Biochemist: How does an antibody grip a largely helical surface where greasy side chains lie among charges of both signs, without stranding a charge away from water? The target is a nucleotidyltransferase family protein from Sulfuricurvum sp.

Target: MVATNDILVKLRELKPLLAERYALTRIGLFGSFARNEASESSDIDVVVEMEGKFRSYLEVQDLLEQSLSHKIDLIRLHDHMRPRFKNRILQEALYV

Starting antibody Fv: VH: DVQLQESGPGLVKPSQSLSLTCSVTGYIINDLDHWNWIRQFPGNKLEWMGYITLLGLTHYNPSLKNRVSITRDTSKNQFFLKLNSVTAEDTARYYCTRSRDGITYWGQGTLVTVSA VL: DIVMTQSQKFMSTSVGDRVSITCKASQNIDDDLAWYQQKPGQSPKLLIYSASTRHTGVPDRFTGSGSGTDFTLTINNMKSEDLADYFCQQSYTKTDTFGAGTKLELK

Predicted starting complex, target first:
Amino acid sequence: MVATNDILVKLRELKPLLAERYALTRIGLFGSFARNEASESSDIDVVVEMEGKFRSYLEVQDLLEQSLSHKIDLIRLHDHMRPRFKNRILQEALYV
Amino acid sequence: DVQLQESGPGLVKPSQSLSLTCSVTGYIINDLDHWNWIRQFPGNKLEWMGYITLLGLTHYNPSLKNRVSITRDTSKNQFFLKLNSVTAEDTARYYCTRSRDGITYWGQGTLVTVSA
Amino acid sequence: DIVMTQSQKFMSTSVGDRVSITCKASQNIDDDLAWYQQKPGQSPKLLIYSASTRHTGVPDRFTGSGSGTDFTLTINNMKSEDLADYFCQQSYTKTDTFGAGTKLELK
């Protein structure tokens, strides 16, 4: 099972590339891995702040899945999200 | 100016593999650019085959699943197409392209004929 | 896959005419559409990207319009060098798809 710290190290390594190519401003880990409650079946929940095209979101997801060798649930923060869901993410998130 | 040039055999026998090289000059292959193969059939229909990035991220046209692979050699500034198990229906002009931010640059294309 | 439909395979036109070539996407693609011109023996040449932005060096008689599913390439004051095949292409998803093309002919 991949460790939370290994995920954070990888996200930190990728952040400069994502910022340059996709105008990403923030990236973080949330969900079970951020709470240290992950199991072998847990998906890695990643939150990003980025603007851009739908293709860019799809490409970031693919890049993260390839780099981490895990299924990624990628959430892009935006103003139209349900407030309770957005607040839970922001409270849990471990940003790099 | 970026320039792309396709090379490889112009004739391939059915059931064999088609292998092509794209040589890139005037630009160093970049991690975020998409390096594509696109083919044009007799009758002018265009089909995107897939791309690779320098990070090794690939995506292939689902209609070609399991027959196509795209690889790269950064030391030679080249990327490659391999298409397995070809038939006469794979006869086409094959282009390599670079795309970024909605802009695509095309090579000259190379004709590949699949015939016994 | 997103299907791109160019309903006219051939269009007859004359020098000086205003010509409109259409392209319809099977689903919303925002403005992620490009137009290409291809002359015999040549590779496709980019004319318009992002639905309406002319690529460097493209004459201003070429204009692109539309968003969502319906797109148009317009050639004002058609010239003999504009006789070519024209293709649309979407890049909204990771899989690019092209229209079947529209050939402009004299008449």
């Amino acid at each position: 099972m991949v460790a939370t710290n290994d995920i954070l190290v990888k996200l930190r390594e990728l952040k400069p590339l994502l910022a340059e190519r996709y105008a990403l401003t923030r990236i973080g880990l949330f969900g079970s891995f951020a709470r240290n409650e992950a199991s072998e079946s847990s998906d890695i929940d990643v939150v990003v702040e980025m603007e851009g095209k739908f293709r860019s979101y799809l490409e970031v997801q693919d890049l993260l899945e390839q780099s981490l060798s895990h299924k990624i649930d990628l959430i892009r923060l935006h103003d139209h999200m349900r407030p309770r869901f957005k607040n839970r993410i922001l409270q849990e998130a471990l940003y790099v | 100016d970026v320039q792309l040039q396709e090379s490889g055999p112009g004739l391939v026998k059915p059931s064999q593999s088609l292998s092509l090289t794209c040589s890139v000059t005037g630009y160093i292959i970049n991690d975020l650019d998409h390096w594509n193969w696109i083919r044009q059939f007799p009758g002018n229909k265009l089909e995107w085959m897939g791309y690779i990035t320098l990070l090794g991220l690939t995506h292939y046209n689902p209609s070609l699943k399991n027959r196509v692979s795209i690889t790269r050699d950064t030391s030679k500034n080249q990327f490659f197409l391999k298409l397995n198990s070809v038939t006469a229906e794979d006869t086409a002009r094959y282009y390599c392209t670079r795309s970024r931010d909605g802009i695509t640059y095309w090579g000259q294309g190379t004709l590949v004929t699949v015939s016994a | 896959d997103i299907v791109m439909t160019q309903s006219q395979k051939f269009m007859s036109t004359s020098v000086g005419d205003r010509v409109s070539i259409t392209c319809k996407a099977s689903q919303n693609i925002d403005d992620d559409l490009a137009w290409y011109q291809q002359k015999p023996g040549q590779s496709p040449k980019l004319l318009i990207y992002s639905a309406s932005t002319r690529h460097t060096g493209v004459p201003d008689r070429f204009t692109g319009s539309g968003s969502g599913t319906d797109f148009t390439l317009t050639i004002n004051n058609m010239k003999s060098e504009d006789l070519a095949d024209y293709f649309c292409q979407q890049s909204y998803t990771k899989t690019d798809t092209f229209g079947a093309g529209t050939k402009l002919e004299l008449k």

Structural biologist: The structures are models, and every effect on binding is a computed judgment of the modelled interface, with nothing measured. Numbering runs sequentially along each chain, and residues without a chain label are the target's. Initially, heavy-chain loops cover Leu17, Arg21 and Leu63, while light-chain loops meet Lys53, Phe54 and Arg55.

Biochemist: What does the first round, heavy-chain p.Thr53Phe/p.Arg100Trp, do?

Structural biologist: It is predicted to be strongly advantageous and becomes the baseline. In CDR-H2, phenylalanine lies against Glu59, where threonine had no stable contact, and neighbouring heavy-chain Leu54 gains Leu17 and Tyr22. In CDR-H3, tryptophan only grazes Arg21, as arginine did. Added burial and removal of a positive charge near Arg21 could both contribute.

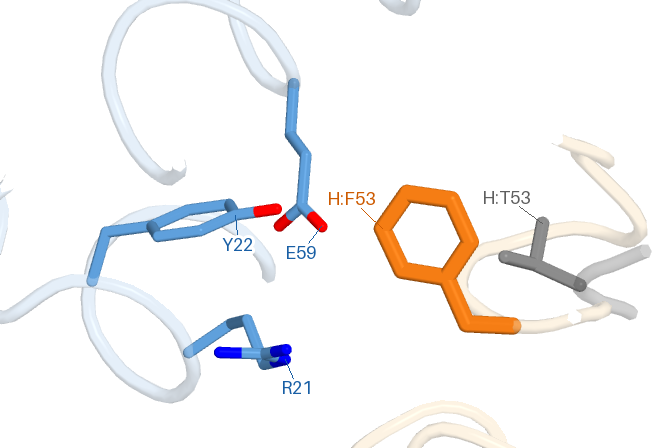
Heavy-chain p.Thr53Phe near Arg21, Tyr22 and Glu59, with the old side chain gray, the new orange and target residues blue. Only one of the repeated predictions is pictured each time, with dashes for its possible hydrogen bonds; a bond that most other predictions lack is treated as absent in the text.

Biochemist: Next, heavy-chain p.His59Tyr/p.Trp100Leu with light-chain p.Lys94Arg?

Structural biologist: These are predicted to be advantageous and are carried forward. Tyrosine in CDR-H2 keeps histidine's hydrogen bond to Asp62, adds one to the Leu58 backbone, and rests against Glu59 and Asp62. Leucine settles against Arg21, while arginine in CDR-L3 preserves the Asp62 salt bridge. The fit seems closer, though no mutation is isolated.

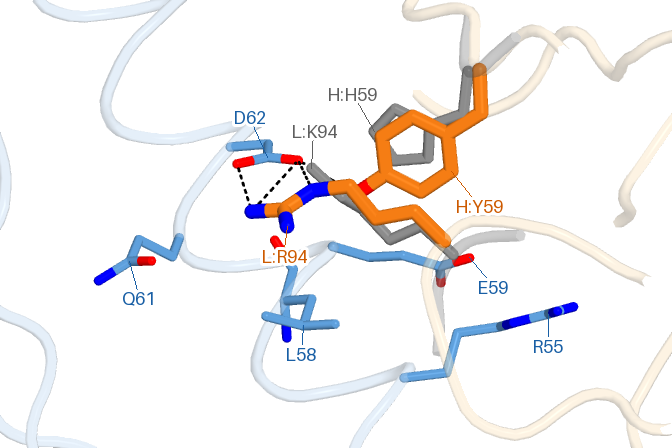
Light-chain p.Lys94Arg and heavy-chain p.His59Tyr with Leu58, Glu59 and Asp62.

Biochemist: Heavy-chain p.Leu55Thr with light-chain p.Asp96Gln?

Structural biologist: The prediction is severely damaging, so the baseline stays. Threonine in CDR-H2 hardly reaches Leu17 and Leu63, which leucine covered, and neutral glutamine in CDR-L3 gives up the Arg55 salt bridge. Either loss could matter.

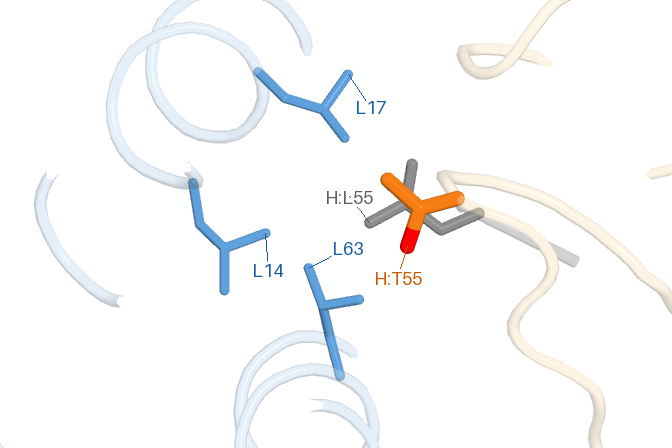
Heavy-chain p.Leu55Thr beside Leu14, Leu17 and Leu63.

Biochemist: What about light-chain p.Arg94Lys/p.Asp96Glu?

Structural biologist: They are predicted to be tolerated, with no clear gain, and are not adopted. Lysine still pairs with Asp62 and glutamate with Arg55, suggesting that charge matters more than exact shape here.

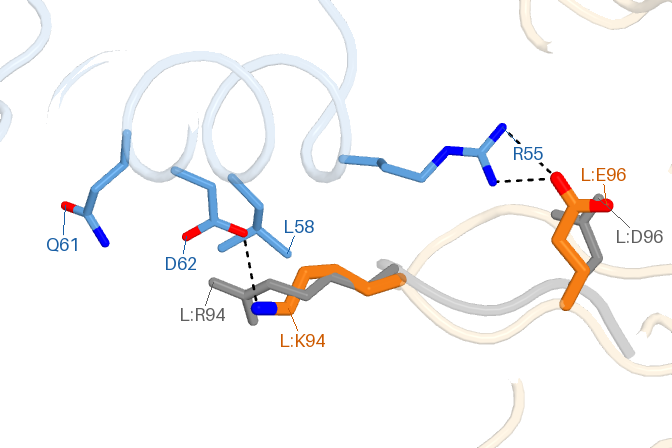
Light-chain p.Arg94Lys/p.Asp96Glu with Arg55, Leu58 and Asp62.

Biochemist: And light-chain p.Thr93Asn/p.Arg94Lys?

Structural biologist: Again tolerated in the prediction, leaving the baseline unchanged. Asparagine loses threonine's contact with Phe54 but retains the main-chain hydrogen bond to Arg55, which needs no particular side chain. Lysine maintains the Asp62 bridge.

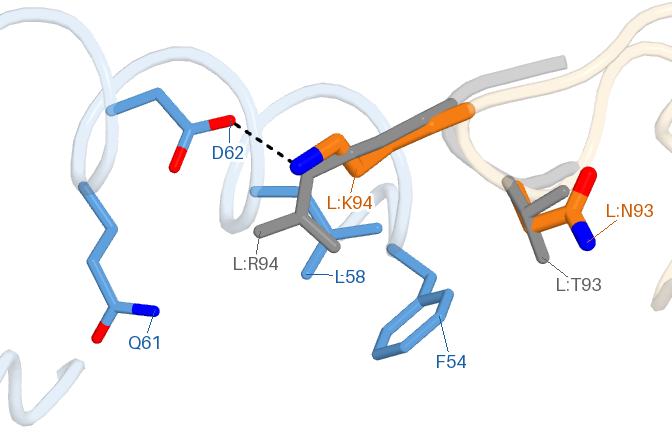
Light-chain p.Arg94Lys/p.Thr93Asn near Phe54, Leu58 and Asp62.

Biochemist: Light-chain p.Ser91Arg/p.Tyr92Arg/p.Arg94Gly?

Structural biologist: This CDR-L3 combination is predicted to be very damaging and is dropped. Glycine forfeits the Asp62 bridge and most contact with Leu58. The new arginines preserve their predecessors' contacts, but bring positive charge near Arg55, possibly adding repulsion.

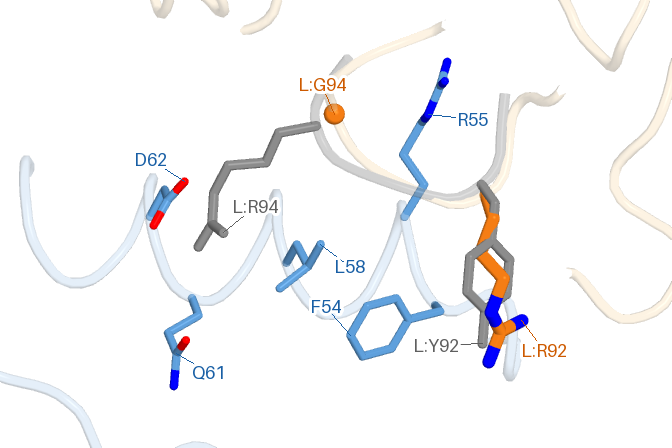
Light-chain p.Tyr92Arg/p.Arg94Gly with Phe54, Arg55, Leu58 and Asp62.

Biochemist: Heavy-chain p.Leu55Ala/p.Leu57His?

Structural biologist: Heavy damage is predicted, and neither is kept. Alanine loses Leu63 and only brushes Leu17. Histidine, also in CDR-H2, retains Leu63 but trades leucine's packing against Asp62 and Gln66 for a hydrogen bond to Gln66. That probably cannot repay the lost nonpolar contact.

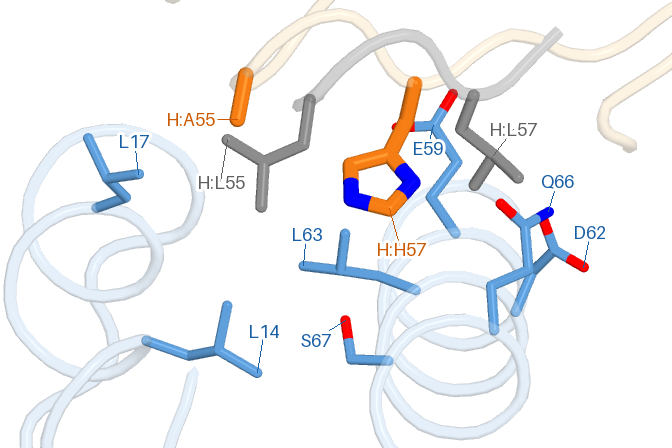
Heavy-chain p.Leu57His/p.Leu55Ala among Leu17, Asp62, Leu63 and Gln66.

Biochemist: Heavy-chain p.Asp31Leu with light-chain p.Thr93Asn/p.Asp96Glu?

Structural biologist: Predicted to be advantageous, these form the new baseline. Leucine in CDR-H1 nestles against Leu17, which aspartate scarcely reached. Asparagine holds Phe54 and Arg55 as threonine did, and glutamate adds packing to its Arg55 bridge. Both light-chain mutations appeared in tolerated rounds, so the greasier partner for Leu17 is a plausible, unisolated cause.

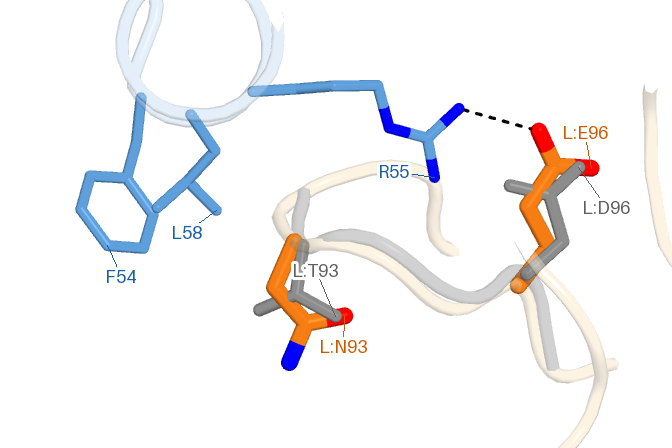
Light-chain p.Thr93Asn/p.Asp96Glu with Phe54, Arg55 and Leu58.

Biochemist: Heavy-chain p.Leu55Ser with light-chain p.Tyr92Phe/p.Asn93Ser?

Structural biologist: The set is rejected as markedly damaging in the prediction. Heavy-chain Ser55 leaves Leu63 and engages Gln66. Light-chain Phe92 retains Phe54 but loses its backbone bond to Arg55, and light-chain Ser93 largely disengages. The whole antibody shifts, loosening CDR-H1 from Leu17, Glu20 and Arg21, so blame is hard to place.

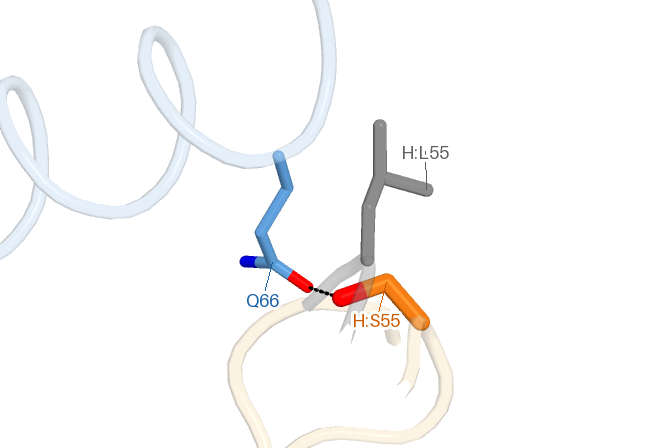
Heavy-chain p.Leu55Ser by Gln66, with the old binder laid onto the new pose.

Biochemist: Heavy-chain p.His34Tyr/p.Leu55Asn with light-chain p.Thr95Arg?

Structural biologist: These too are predicted to be highly damaging, and the baseline stands. Tyrosine in CDR-H1 bonds to Asp62 instead of Glu59, asparagine abandons Leu63 while contacting Gln66, and arginine in CDR-L3 loses threonine's main-chain bond to Arg55. The pose moves again, and the new polar contacts apparently fail to compensate.

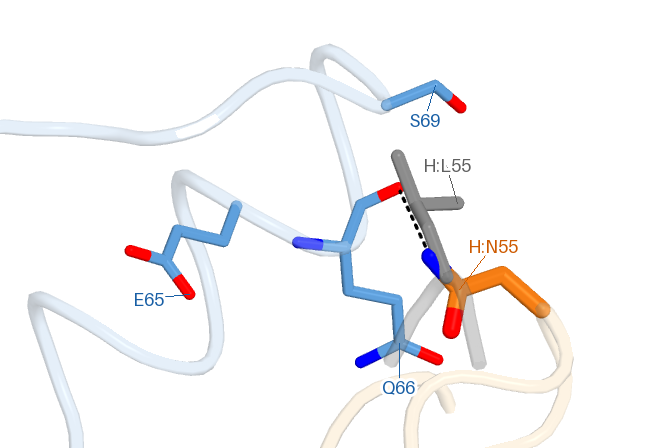
Heavy-chain p.Leu55Asn near Glu65, Gln66 and Ser69, with the old binder overlaid on the new pose.

Biochemist: Heavy-chain p.Gly56Phe/p.Leu100Ala/p.Asp101Leu?

Structural biologist: Strongly damaging, by prediction, and discarded. Phenylalanine in CDR-H2 only skims Gln66, as glycine did. CDR-H3 surrenders both its packing and its salt bridge with Arg21. Heavy-chain Asp33 picks up that arginine, but this seems insufficient.

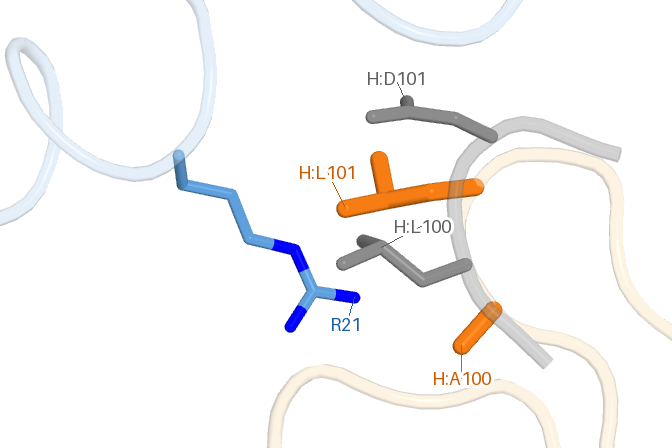
Heavy-chain p.Asp101Leu/p.Leu100Ala beside Arg21.

Biochemist: Heavy-chain p.Leu32Ile with light-chain p.Ser91Thr/p.Asn93Gly?

Structural biologist: They are predicted to be tolerated, without displacing the baseline. Isoleucine in CDR-H1 reproduces leucine's contacts with Glu20 and Arg21. Threonine and glycine keep their main-chain bonds to Arg55. Glycine loses Phe54 and light-chain Tyr92 loses its backbone bond, apparently at little cost.

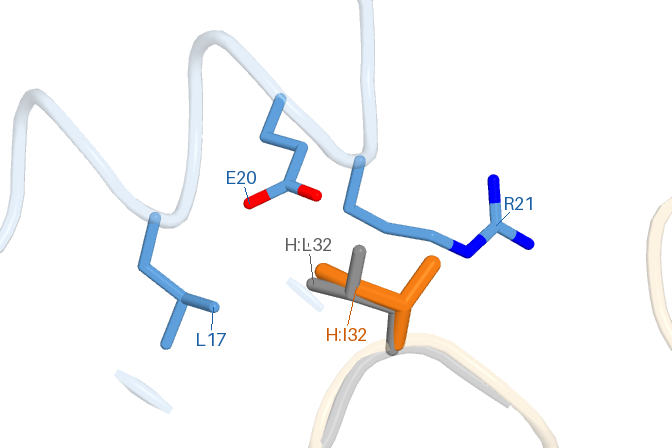
Heavy-chain p.Leu32Ile with Leu17, Glu20 and Arg21.

Biochemist: Heavy-chain p.Leu55Tyr with light-chain p.Arg94Tyr/p.Glu96Asp?

Structural biologist: The predicted effect is very damaging, so none is retained. Heavy-chain Tyr55 reaches Leu17 and Leu63 but loses the main-chain bond to Gln66, and heavy-chain Leu54 leaves Tyr22. Light-chain Tyr94 replaces the Asp62 salt bridge with a hydrogen bond, while aspartate still pairs with Arg55. Ring bulk or lost charge may be responsible.

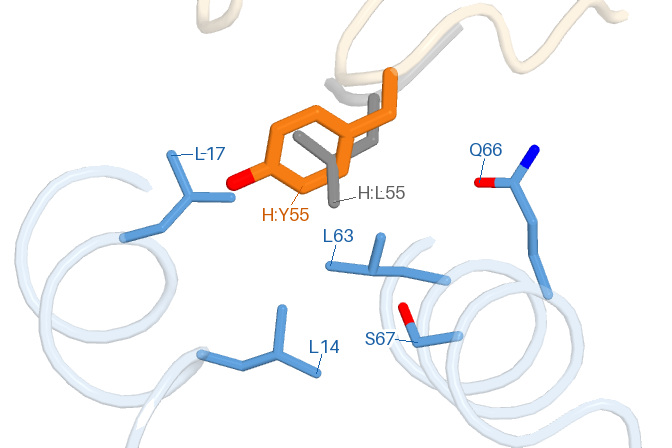
Heavy-chain p.Leu55Tyr among Leu17, Leu63 and Gln66.

Biochemist: Heavy-chain p.Leu54Tyr/p.Leu57Arg?

Structural biologist: This pair is predicted to be severely damaging and is set aside. Tyrosine keeps Leu63 but loses Leu17 and Tyr22. Arginine gains salt bridges to Asp62 and Glu65 yet lets go of Leu63. Ion pairs seem a poor exchange for hydrophobic fit here.

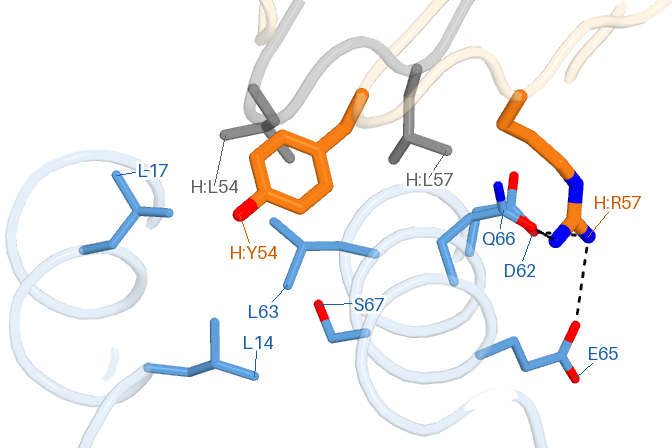
Heavy-chain p.Leu57Arg/p.Leu54Tyr with Leu17, Asp62, Leu63 and Glu65.

Biochemist: Heavy-chain p.Leu57Lys/p.Leu100Asp with light-chain p.Tyr92Phe?

Structural biologist: A large damaging effect is predicted, and the baseline holds. Lysine loses Leu63 and scarcely meets Asp62 or Gln66. Aspartate gives up leucine's packing against Arg21 without forming a salt bridge. Phenylalanine preserves tyrosine's contacts, making the lost leucines likelier causes.

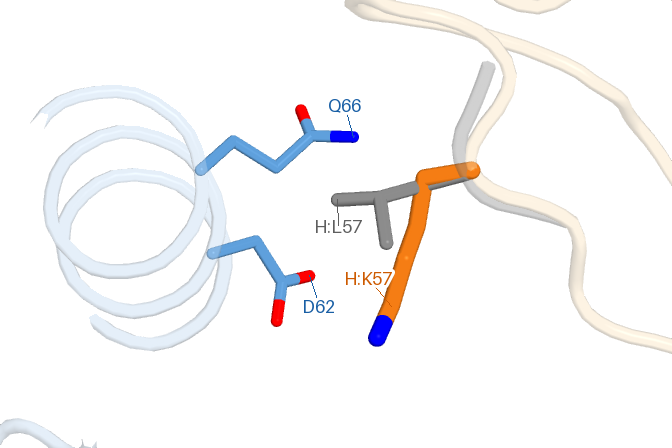
Heavy-chain p.Leu57Lys near Asp62 and Gln66, with the old binder superimposed on the new pose.

Biochemist: Heavy-chain p.Phe53Tyr/p.Tyr59His with light-chain p.Asn93Gly?

Structural biologist: They are predicted to be strongly damaging and are not kept. Histidine still bonds to Asp62 but loses tyrosine's packing and its bond to Leu58. Heavy-chain Tyr53 stays against Glu59, so contacts reveal no penalty for its hydroxyl. Glycine again loses Phe54, as in an earlier tolerated round, which points toward the heavy-chain pair.

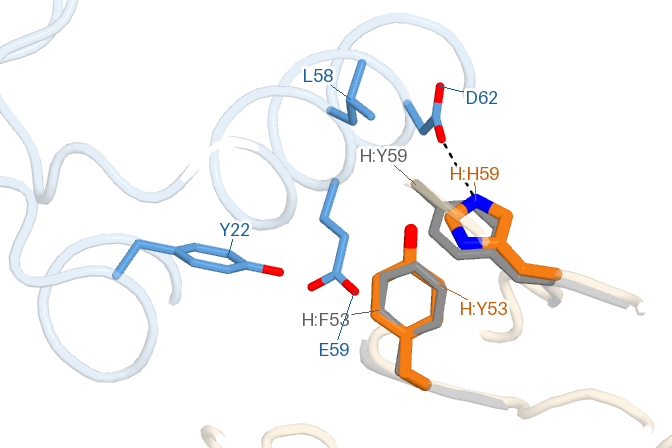
Heavy-chain p.Tyr59His/p.Phe53Tyr with Tyr22, Leu58, Glu59 and Asp62.

Biochemist: Which design comes out best?

Structural biologist: The round eight baseline, with a confidently modelled interface and far better predicted binding than the start. It carries heavy-chain p.Asp31Leu/p.Thr53Phe/p.His59Tyr/p.Arg100Leu and light-chain p.Thr93Asn/p.Lys94Arg/p.Asp96Glu.

Final sequences: VH: DVQLQESGPGLVKPSQSLSLTCSVTGYIINLLDHWNWIRQFPGNKLEWMGYIFLLGLTYYNPSLKNRVSITRDTSKNQFFLKLNSVTAEDTARYYCTRSLDGITYWGQGTLVTVSA VL: DIVMTQSQKFMSTSVGDRVSITCKASQNIDDDLAWYQQKPGQSPKLLIYSASTRHTGVPDRFTGSGSGTDFTLTINNMKSEDLADYFCQQSYNRTETFGAGTKLELK

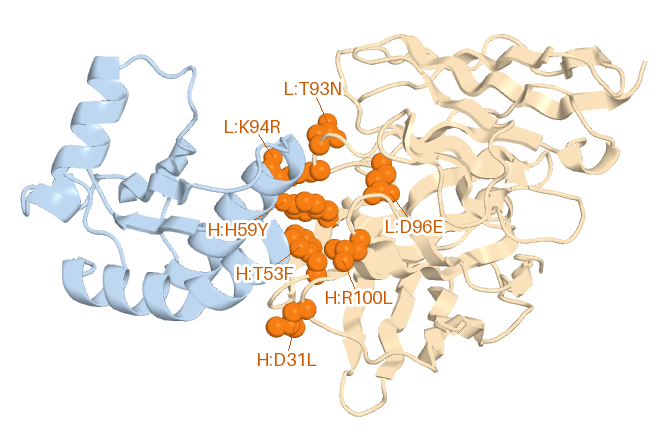
The whole final complex, target pale blue and binder pale orange, with side chains differing from the start as orange spheres.

Biochemist: So what does this target want?

Structural biologist: The predictions favor leucines at heavy-chain 31, 54, 55 and 57 over the patch formed by Leu17, Tyr22 and Leu63, with heavy-chain Phe53 and Tyr59 against the Glu59 and Asp62 stretch. Arg21 suits leucine or isoleucine at heavy-chain 32, leucine at heavy-chain 100 and aspartate at heavy-chain 101. Light-chain 94 favors arginine or lysine for Asp62, and light-chain 96 an acid for Arg55, which the CDR-L3 backbone also holds.

With the caveat that mutations came in groups, the predictions disfavor making the CDR-H2 leucines small, polar or aromatic, removing those charge pairs, or adding positive charge beside Arg55.